Substitutions in a nanobody directed at ribosomal protein bS16

The target was small ribosomal subunit protein bS16 from the Parcubacteria group.

Target sequence: MLTIRLQRVGRANDPNFRVVVVESKRAPRSGSFIEVLGSYNPRGKRTIQLKENRIRHWISHGAQTSATVHNLLVDAKIIEGKKRPV

Starting nanobody, numbered sequentially along the chain: QVQLQESGGGLVQAGGSLTLSCAVSGLTFSSLDMGWFRQAPGKEREFVAAINRILSYTYYTDSVKGRFTISRDNAKNTVFLQMNSLKPEDTAVYYCAANTKFTEVDYSRPESYPYWGQGTQVTVSS

Modelled complex:
């Protein structure tokens, strides 16, 4: 099963994230993913970048989204729907 | 019609605690970054704390770190500010603020927040 989720990168006290598509049955080893689909830096000057066309591609091929990614894509107007509880 | 309504302010002795709440309506709360600001008489509005919409990361001005905790409850459309170990210097009107911007946001700047509450007075007596 293909899943789009956030992958934590960076230092423990300096969080940064990638949006990645992964095969969900794989062991959650750091850095294991098929493709990077965007970035999220949550610090005091927050930035978000999303590769809309690549995200739509993977969703069209049956990729599922984590609740956090689903909500992010709704906010970005890449998908429609209600926000999920997280 | 967007509304941000603060509550929980009041008079408290130094060393005491208060919990501020801010109820939000008219927007999808889970799509908001939320902030608390405060303004003492004769001073400019200053940043206190913020909580983002993605994984609920928190940010604090240095003078409140370790004493104040911001949190959110998306089911209740409410952001909270738990204020412990209050000092007379914390006396101010506290404002709740909401940011809907998606891509790039400086949480500490008032200009990042298009929506504001009316404020609630917190008075810390010595």
């Amino acid at each position: 099963m293909l899943t789009i989720r956030l992958q934590r990168v960076g230092r423990a006290n300096d969080p940064n994230f990638r949006v990645v598509v992964v095969e969900s049955k794989r062991a959650p080893r750091s850095g294991s993913f098929i493709e990077v689909l965007g970035s999220y830096n949550p610090r005091g000057k927050r930035t978000i970048q999303l590769k809309e066309n690549r995200i739509r591609h993977w969703i069209s091929h049956g990729a599922q989204t984590s609740a956090t990614v689903h909500n992010l894509l709704v906010d970005a107007k890449i998908i429609e729907g209600k926000k999920r509880p997280v | 019609q967007v509304q941000l309504q603060e509550s929980g302010g009041g008079l408290v002795q130094a060393g005491g605690s208060l919990t501020l709440s801010c109820a939000v309506s008219g927007l999808t709360f889970s799509s908001l970054d939320m902030g608390w600001f405060r303004q003492a008489p004769g001073k400019e509005r200053e940043f206190v704390a913020a909580i983002n919409r993605i994984l609920s990361y928190t940010y604090y001005t240095d003078s409140v770190k370790g004493r104040f905790t911001i949190s959110r409850d998306n089911a209740k459309n409410t952001v909270f500010l738990q204020m412990n170990s209050l000092k007379p210097e914390d006396t101010a009107v506290y404002y709740c603020a909401a940011n809907t911007k998606f891509t790039e946001v400086d949480y500490s700047r008032p200009e990042s927040y298009p929506y504001w509450g009316q404020g609630t007075q917190v008075t810390v007596s010595s």

All structures and binding effects described here were computed, and none was measured.

1. The first trial made S31T+Y107S. In CDR1, Ser31 had hydrogen-bonded to target Asp75 and Lys83; in CDR3, Tyr107 had lain against target Gly44 and Arg46, sharing a backbone hydrogen bond with Gly44. The variant was predicted to stick far less well than the starting design, which remained the working design. It could not be placed reliably on the target, and neither substitution could be singled out.

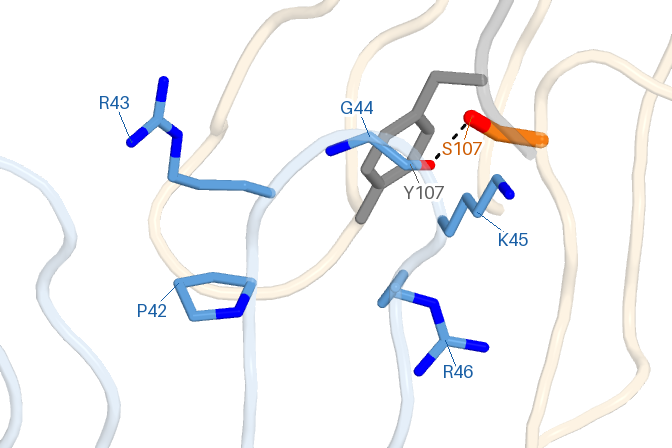
Y107S, with the old side chain in gray, the new one in orange and target residues Pro42 to Arg46 in blue. Dashes in these pictures mark polar contacts in a single prediction; the text counts only contacts that most of the models share.

2. D106Y replaced a CDR3 aspartate that only grazed target Gly44 and Lys45. The predicted outcome was a large loss of affinity, and Asp106 stayed. No dependable binding geometry emerged, although a small acidic residue may suit the neighborhood of Lys45 better than a bulky ring.

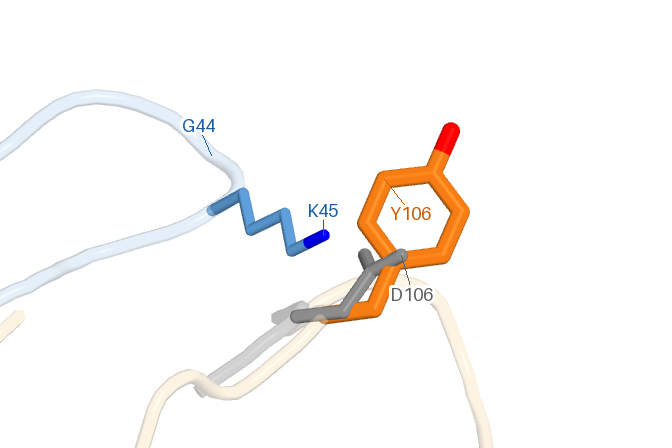
D106Y overlaid on the earlier design's pose, beside target Gly44 and Lys45.

3. N52D+L55Y altered CDR2, where Asn52 had hydrogen-bonded to target Tyr40 and Leu55 had touched target Phe17. The modelled interface was plausibly far more stable, and this variant became the working design. Asp52 kept the hydrogen bond, while Tyr55 reached target Leu6, Phe17, Tyr40 and Thr68. Binder Tyr57 gained contact with Tyr40, and binder Ile54 lost its backbone bond to it. Broader packing, a negative charge near target Arg46, or both could have contributed.

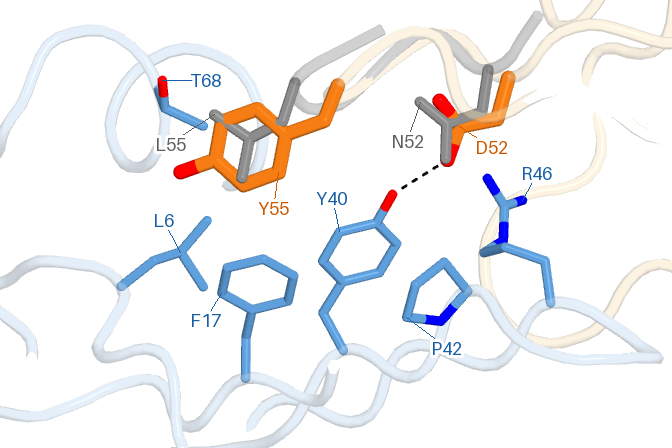
N52D+L55Y among target Leu6, Phe17, Tyr40, Pro42, Arg46 and Thr68.

4. Y59M+N99Q changed Tyr59, which had rested on target Pro42 and hydrogen-bonded to its backbone, and Asn99, which scarcely reached target Arg46. Compared with the working design, the variant showed about the same predicted affinity and was not adopted. Met59 merely brushed target Gly44, Gln99 stayed peripheral, and neighboring contacts shifted. The tyrosine's hold on Pro42 appeared dispensable in this combination.

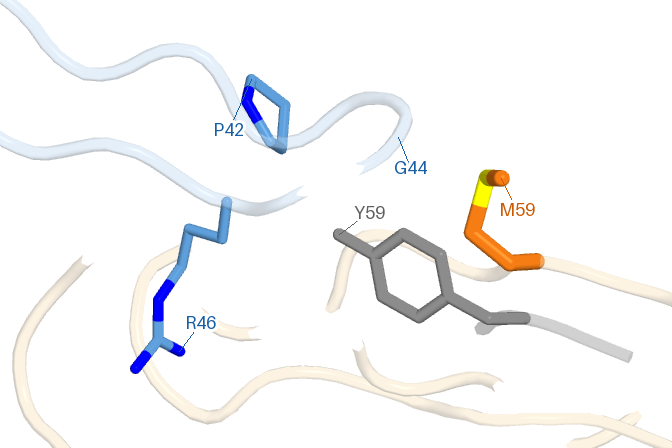
Y59M near target Pro42, Gly44 and Arg46.

5. D52N+Y57V replaced Asp52, the hydrogen-bond partner of target Tyr40, and Tyr57, which had covered target Pro15, Phe17, Tyr40 and Pro42. Under these substitutions predicted affinity fell sharply, and both were discarded. Asn52 still bonded to Tyr40, but Val57 reached only Pro42, and binder Ile54, Tyr55 and Asp106 also lost packing. Removal of the charge, the smaller side chain at 57, or both may have been responsible.

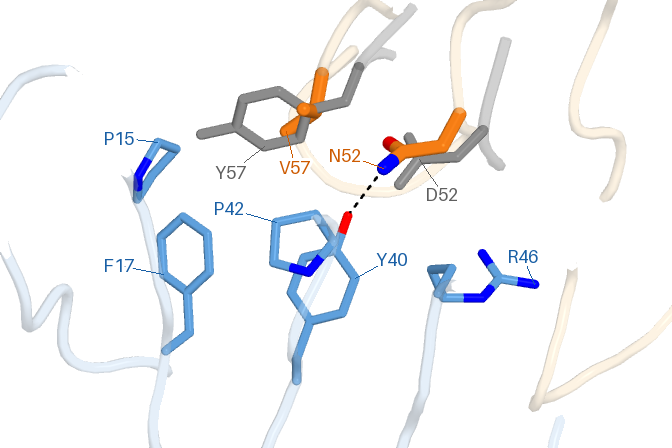
D52N+Y57V with target Pro15, Phe17, Tyr40, Pro42 and Arg46.

6. V105I+D106E enlarged adjacent CDR3 residues. Val105 had met target Arg46 through packing and a backbone hydrogen bond, and Asp106 had leaned on target Lys45. The variant was expected to stick much more weakly than the working design and was dropped. Both new residues kept those contacts, but binder Thr103 lost its backbone bond to target Ile48, and binder Tyr57 left target Tyr40. The added bulk may have displaced the loop.

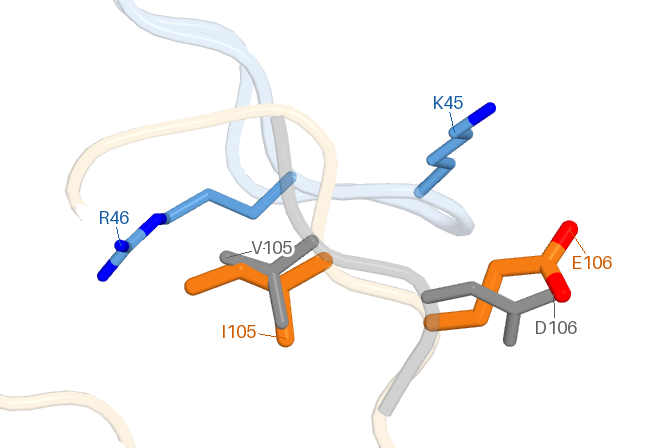
V105I+D106E beside target Lys45 and Arg46.

7. D33Q neutralized the CDR1 aspartate that had formed a salt bridge with target Arg46. The predicted result was a large loss of affinity, so Asp33 was retained. The variant had no trustworthy placement on the target. Glutamine can hydrogen-bond but cannot balance an arginine's charge, which suggested that the ion pair anchored the interface.

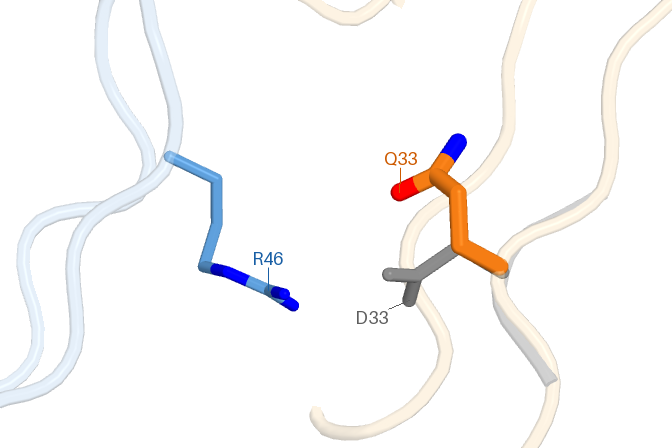
D33Q superimposed on the earlier design's pose, with target Arg46.

8. T103W changed a CDR3 threonine whose contact had been a backbone hydrogen bond with target Ile48. The computed interface was plausibly more stable afterward, and Trp103 entered the working design. It preserved that bond and added packing against target Ile48, Leu50 and Ala76. The broad indole ring probably buried a nonpolar patch that threonine had left largely uncovered.

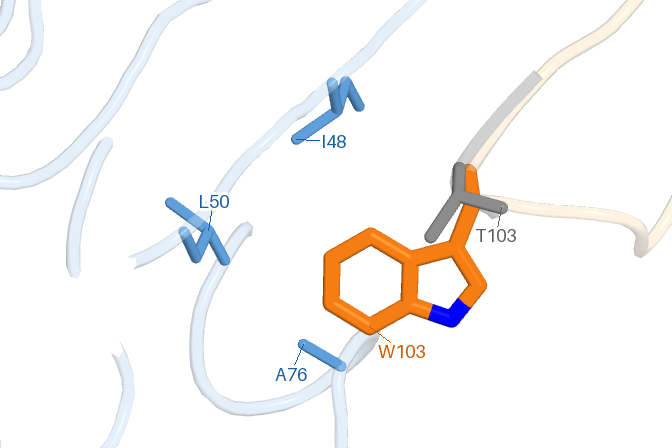
T103W with target Ile48, Leu50 and Ala76.

9. D33T+Y59F replaced Asp33, the salt-bridge partner of target Arg46, and Tyr59, which had touched target Pro42 and bonded to its backbone. Relative to the working design, the variant showed far lower predicted affinity and was set aside. Its contacts could not be assigned with confidence. Since Tyr59 had been replaceable in trial 4, whereas changing Asp33 alone had been costly, the missing carboxylate was the likelier cause.

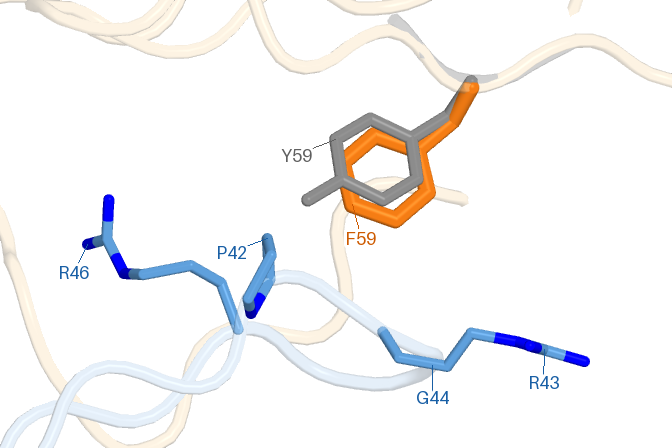
Y59F laid onto the earlier design's pose, near target Pro42, Arg43, Gly44 and Arg46.

10. W103I+E104Y exchanged Trp103, which had covered target Ile48, Leu50 and Ala76, and Glu104, which had touched target Thr47 and formed a salt bridge with target Lys45. Predicted affinity went down, and the working design stood. Ile103 kept only the backbone bond to Ile48, while Tyr104 touched Lys45 and Thr47 without pairing charges. Lost nonpolar cover was a plausible cause, though it was not separated from the change at 104.

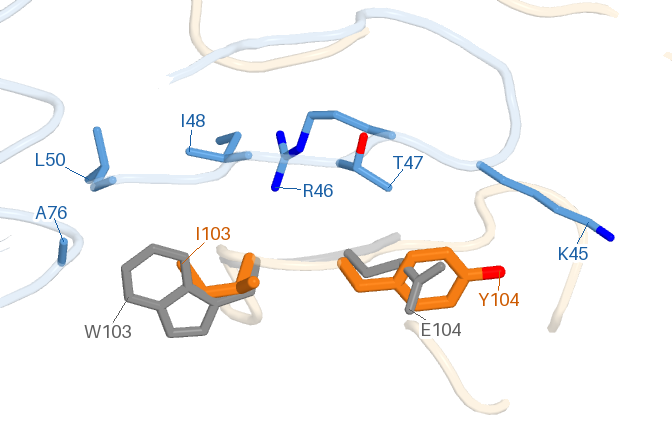
W103I+E104Y with target Lys45 to Ile48, Leu50 and Ala76.

11. K101G+E104Q changed Lys101, whose backbone had bonded to target Arg46, and Glu104, the ionic partner of target Lys45. This binder was predicted to stick about as well as the working design and was not carried forward. Gly101 kept the bond, which required no side chain, and Gln104 touched only target Thr47. The salt bridge to Lys45 therefore seemed to contribute little.

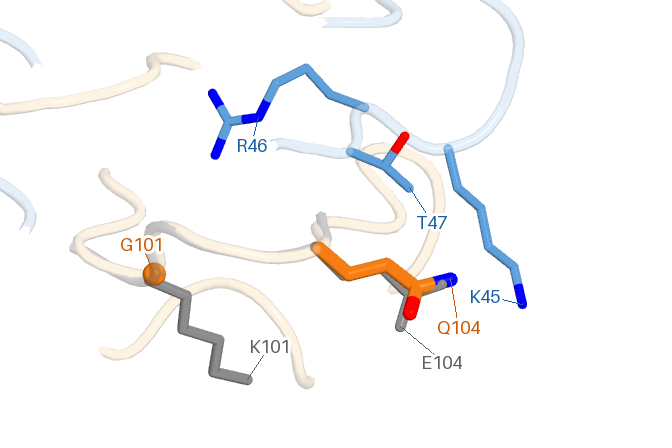
K101G+E104Q beside target Lys45, Arg46 and Thr47.

12. S30M+Y55L replaced Ser30 in CDR1, whose backbone had bonded to target Lys83, and Tyr55, which had contacted target Leu6, Phe17, Tyr40 and Thr68. The predicted outcome was a gain of affinity, and both substitutions joined the working design. Met30 kept the bond and also lay against Lys83, while Leu55 held all the tyrosine's partners except Thr68. Methionine may have profited from the lysine's hydrocarbon stem, and leucine apparently sufficed at 55, but neither was tested alone.

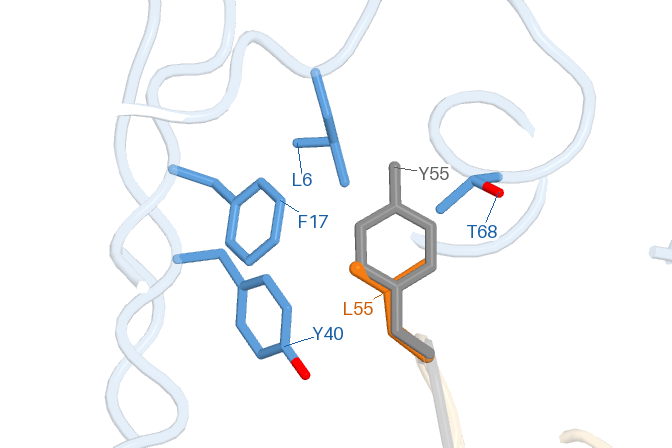
Y55L among target Leu6, Phe17, Tyr40 and Thr68.

13. S112A removed the hydroxyl from a CDR3 serine that had no persistent contact with the target. The modelled interface was plausibly as stable as before, and Ser112 was kept. Alanine likewise made no lasting contact, which probably explained the indifference.

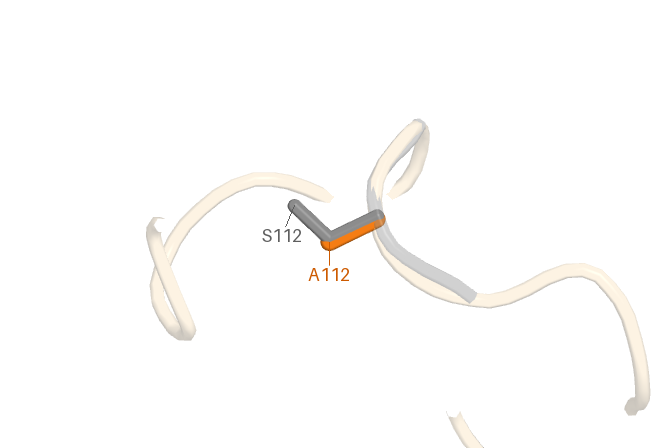
S112A, with no target residue close enough to be drawn.

14. W103T+Y107L replaced Trp103, seated on target Ile48, Leu50 and Ala76, and Tyr107, which had flanked and hydrogen-bonded to target Arg46. Against the working design, the variant showed essentially unchanged predicted affinity and was not taken up. Thr103 engaged only Ile48, and Leu107 had no steady partner. Elsewhere, binder Asp52 gained a salt bridge and binder Glu104 a backbone bond with Arg46, and binder Met30 reached target Pro85, although some other packing disappeared. This rearrangement may have compensated for the missing rings.

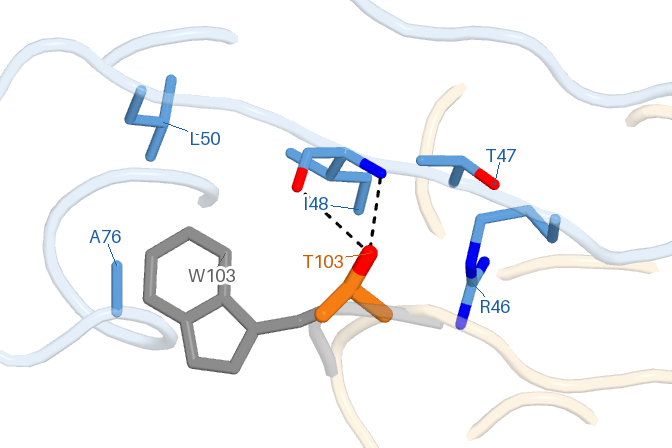
W103T near target Arg46, Thr47, Ile48, Leu50 and Ala76.

15. R53Y+W103Y changed Arg53 in CDR2, which had formed a salt bridge with target Asp75 while lying near the like charges of target Arg46 and Lys83, and Trp103, which had spanned target Ile48, Leu50 and Ala76. Under this pair predicted affinity declined, and neither was kept. Tyr53 touched and hydrogen-bonded to Asp75, while Tyr103 retained the backbone bond but packed only against Ile48. Losing the ion pair, some nonpolar cover, or both may have outweighed any relief of repulsion.

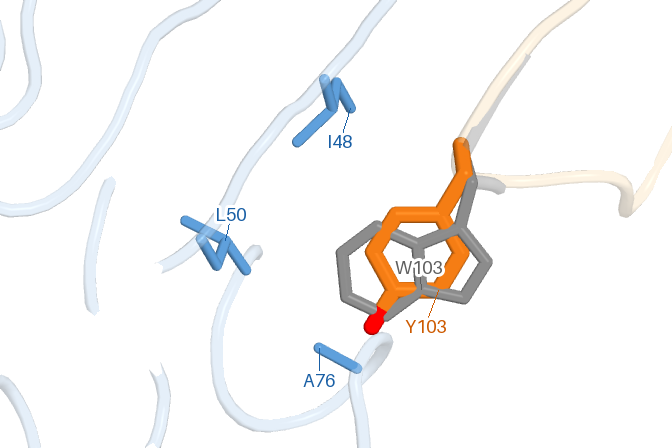
W103Y with target Ile48, Leu50 and Ala76.

16. P110E put a charge in place of a CDR3 proline that had no regular target partner. The variant was expected to stick about as well as the working design, which was left unchanged. Glu110 found no partner either, suggesting that an added acid offered little unless it lay near a basic target residue.

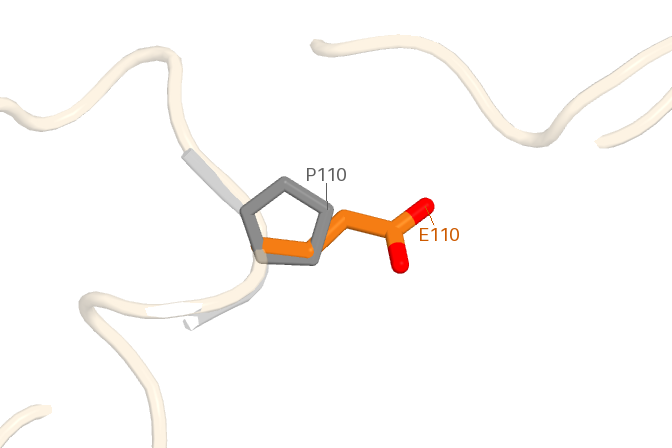
P110E, with no target residue near enough to appear.

17. Y57L replaced the CDR2 tyrosine that had rested on target Pro15, Phe17 and Pro42. The prediction was no appreciable change in affinity, and Tyr57 remained. Leu57 touched only Pro42, as valine had in trial 5. That pointed toward D52N as the main source of the earlier loss, although valine and leucine need not behave alike.

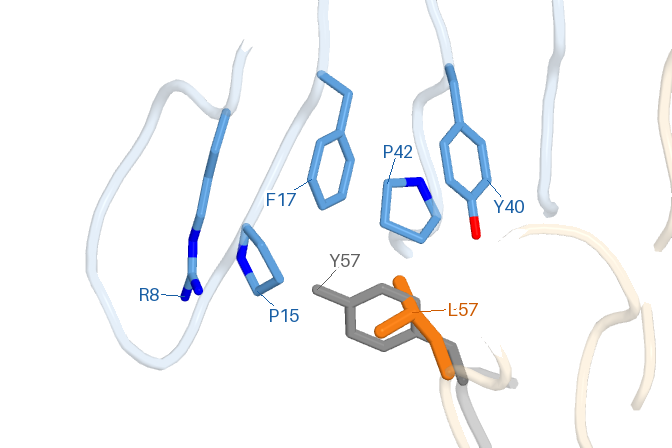
Y57L among target Arg8, Pro15, Phe17, Tyr40 and Pro42.

18. T28S+S31N altered CDR1, where Thr28 had just brushed target Lys83 and Ser31 had hydrogen-bonded to target Asp75 and Lys83. The computed interface was plausibly about as stable as before, and the pair was not adopted. Ser28 made no lasting contact, and Asn31 bonded only to Lys83. The bond to Asp75 seemed expendable, perhaps because binder Arg53 also engaged that aspartate.

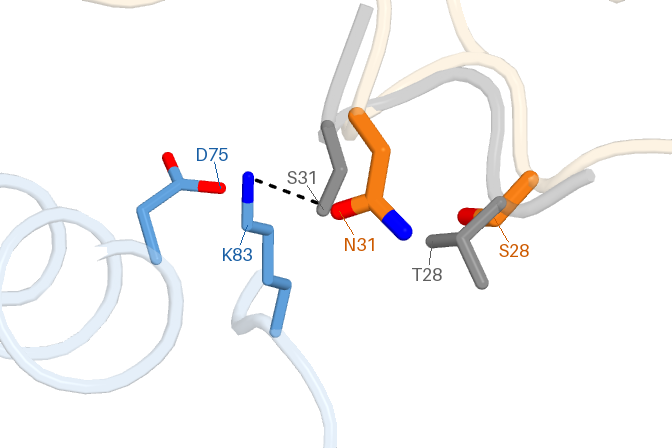
T28S+S31N beside target Asp75 and Lys83.

The best design was that of trial 12. It differed from the start by S30M+N52D+T103W, with Leu55 restored, and was predicted to bind far better, through a confidently modelled interface.

Final sequence: QVQLQESGGGLVQAGGSLTLSCAVSGLTFMSLDMGWFRQAPGKEREFVAAIDRILSYTYYTDSVKGRFTISRDNAKNTVFLQMNSLKPEDTAVYYCAANTKFWEVDYSRPESYPYWGQGTQVTVSS

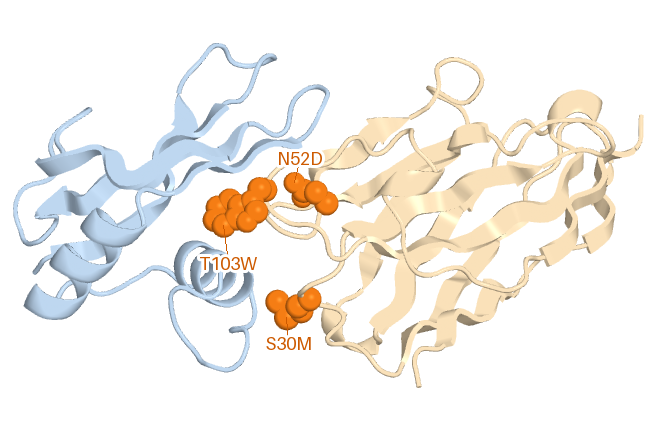
The final complex, with the target pale blue, the binder pale orange and the side chains that differ from the start as orange spheres.

The predictions favored a binder that met the target's Lys45 and Arg46 with short acidic side chains. The evidence was clearest for Asp33, with support for Asp106 and, indirectly, Asp52. They also favored nonpolar cover of target Ile48, Leu50 and Ala76, best supplied at binder position 103 by tryptophan, beside the unvaried Phe102 and with the CDR3 backbone bonded to target Arg46 and Ile48. The favored design also set Leu55 against target Leu6, Phe17 and Tyr40, Met30 against target Lys83, and Arg53 opposite target Asp75, though their separate contributions were unresolved.

The predictions argued against neutralizing binder Asp33 or enlarging Asp106, and against the pairs S31T+Y107S and D52N+Y57V. Smaller side chains at 103 usually accompanied lower predicted affinity, except when other contacts rearranged. Binder positions 28, 99, 101, 110 and 112 tolerated the substitutions tried, and the Glu104 salt bridge and Tyr57 ring could each be given up at little predicted cost.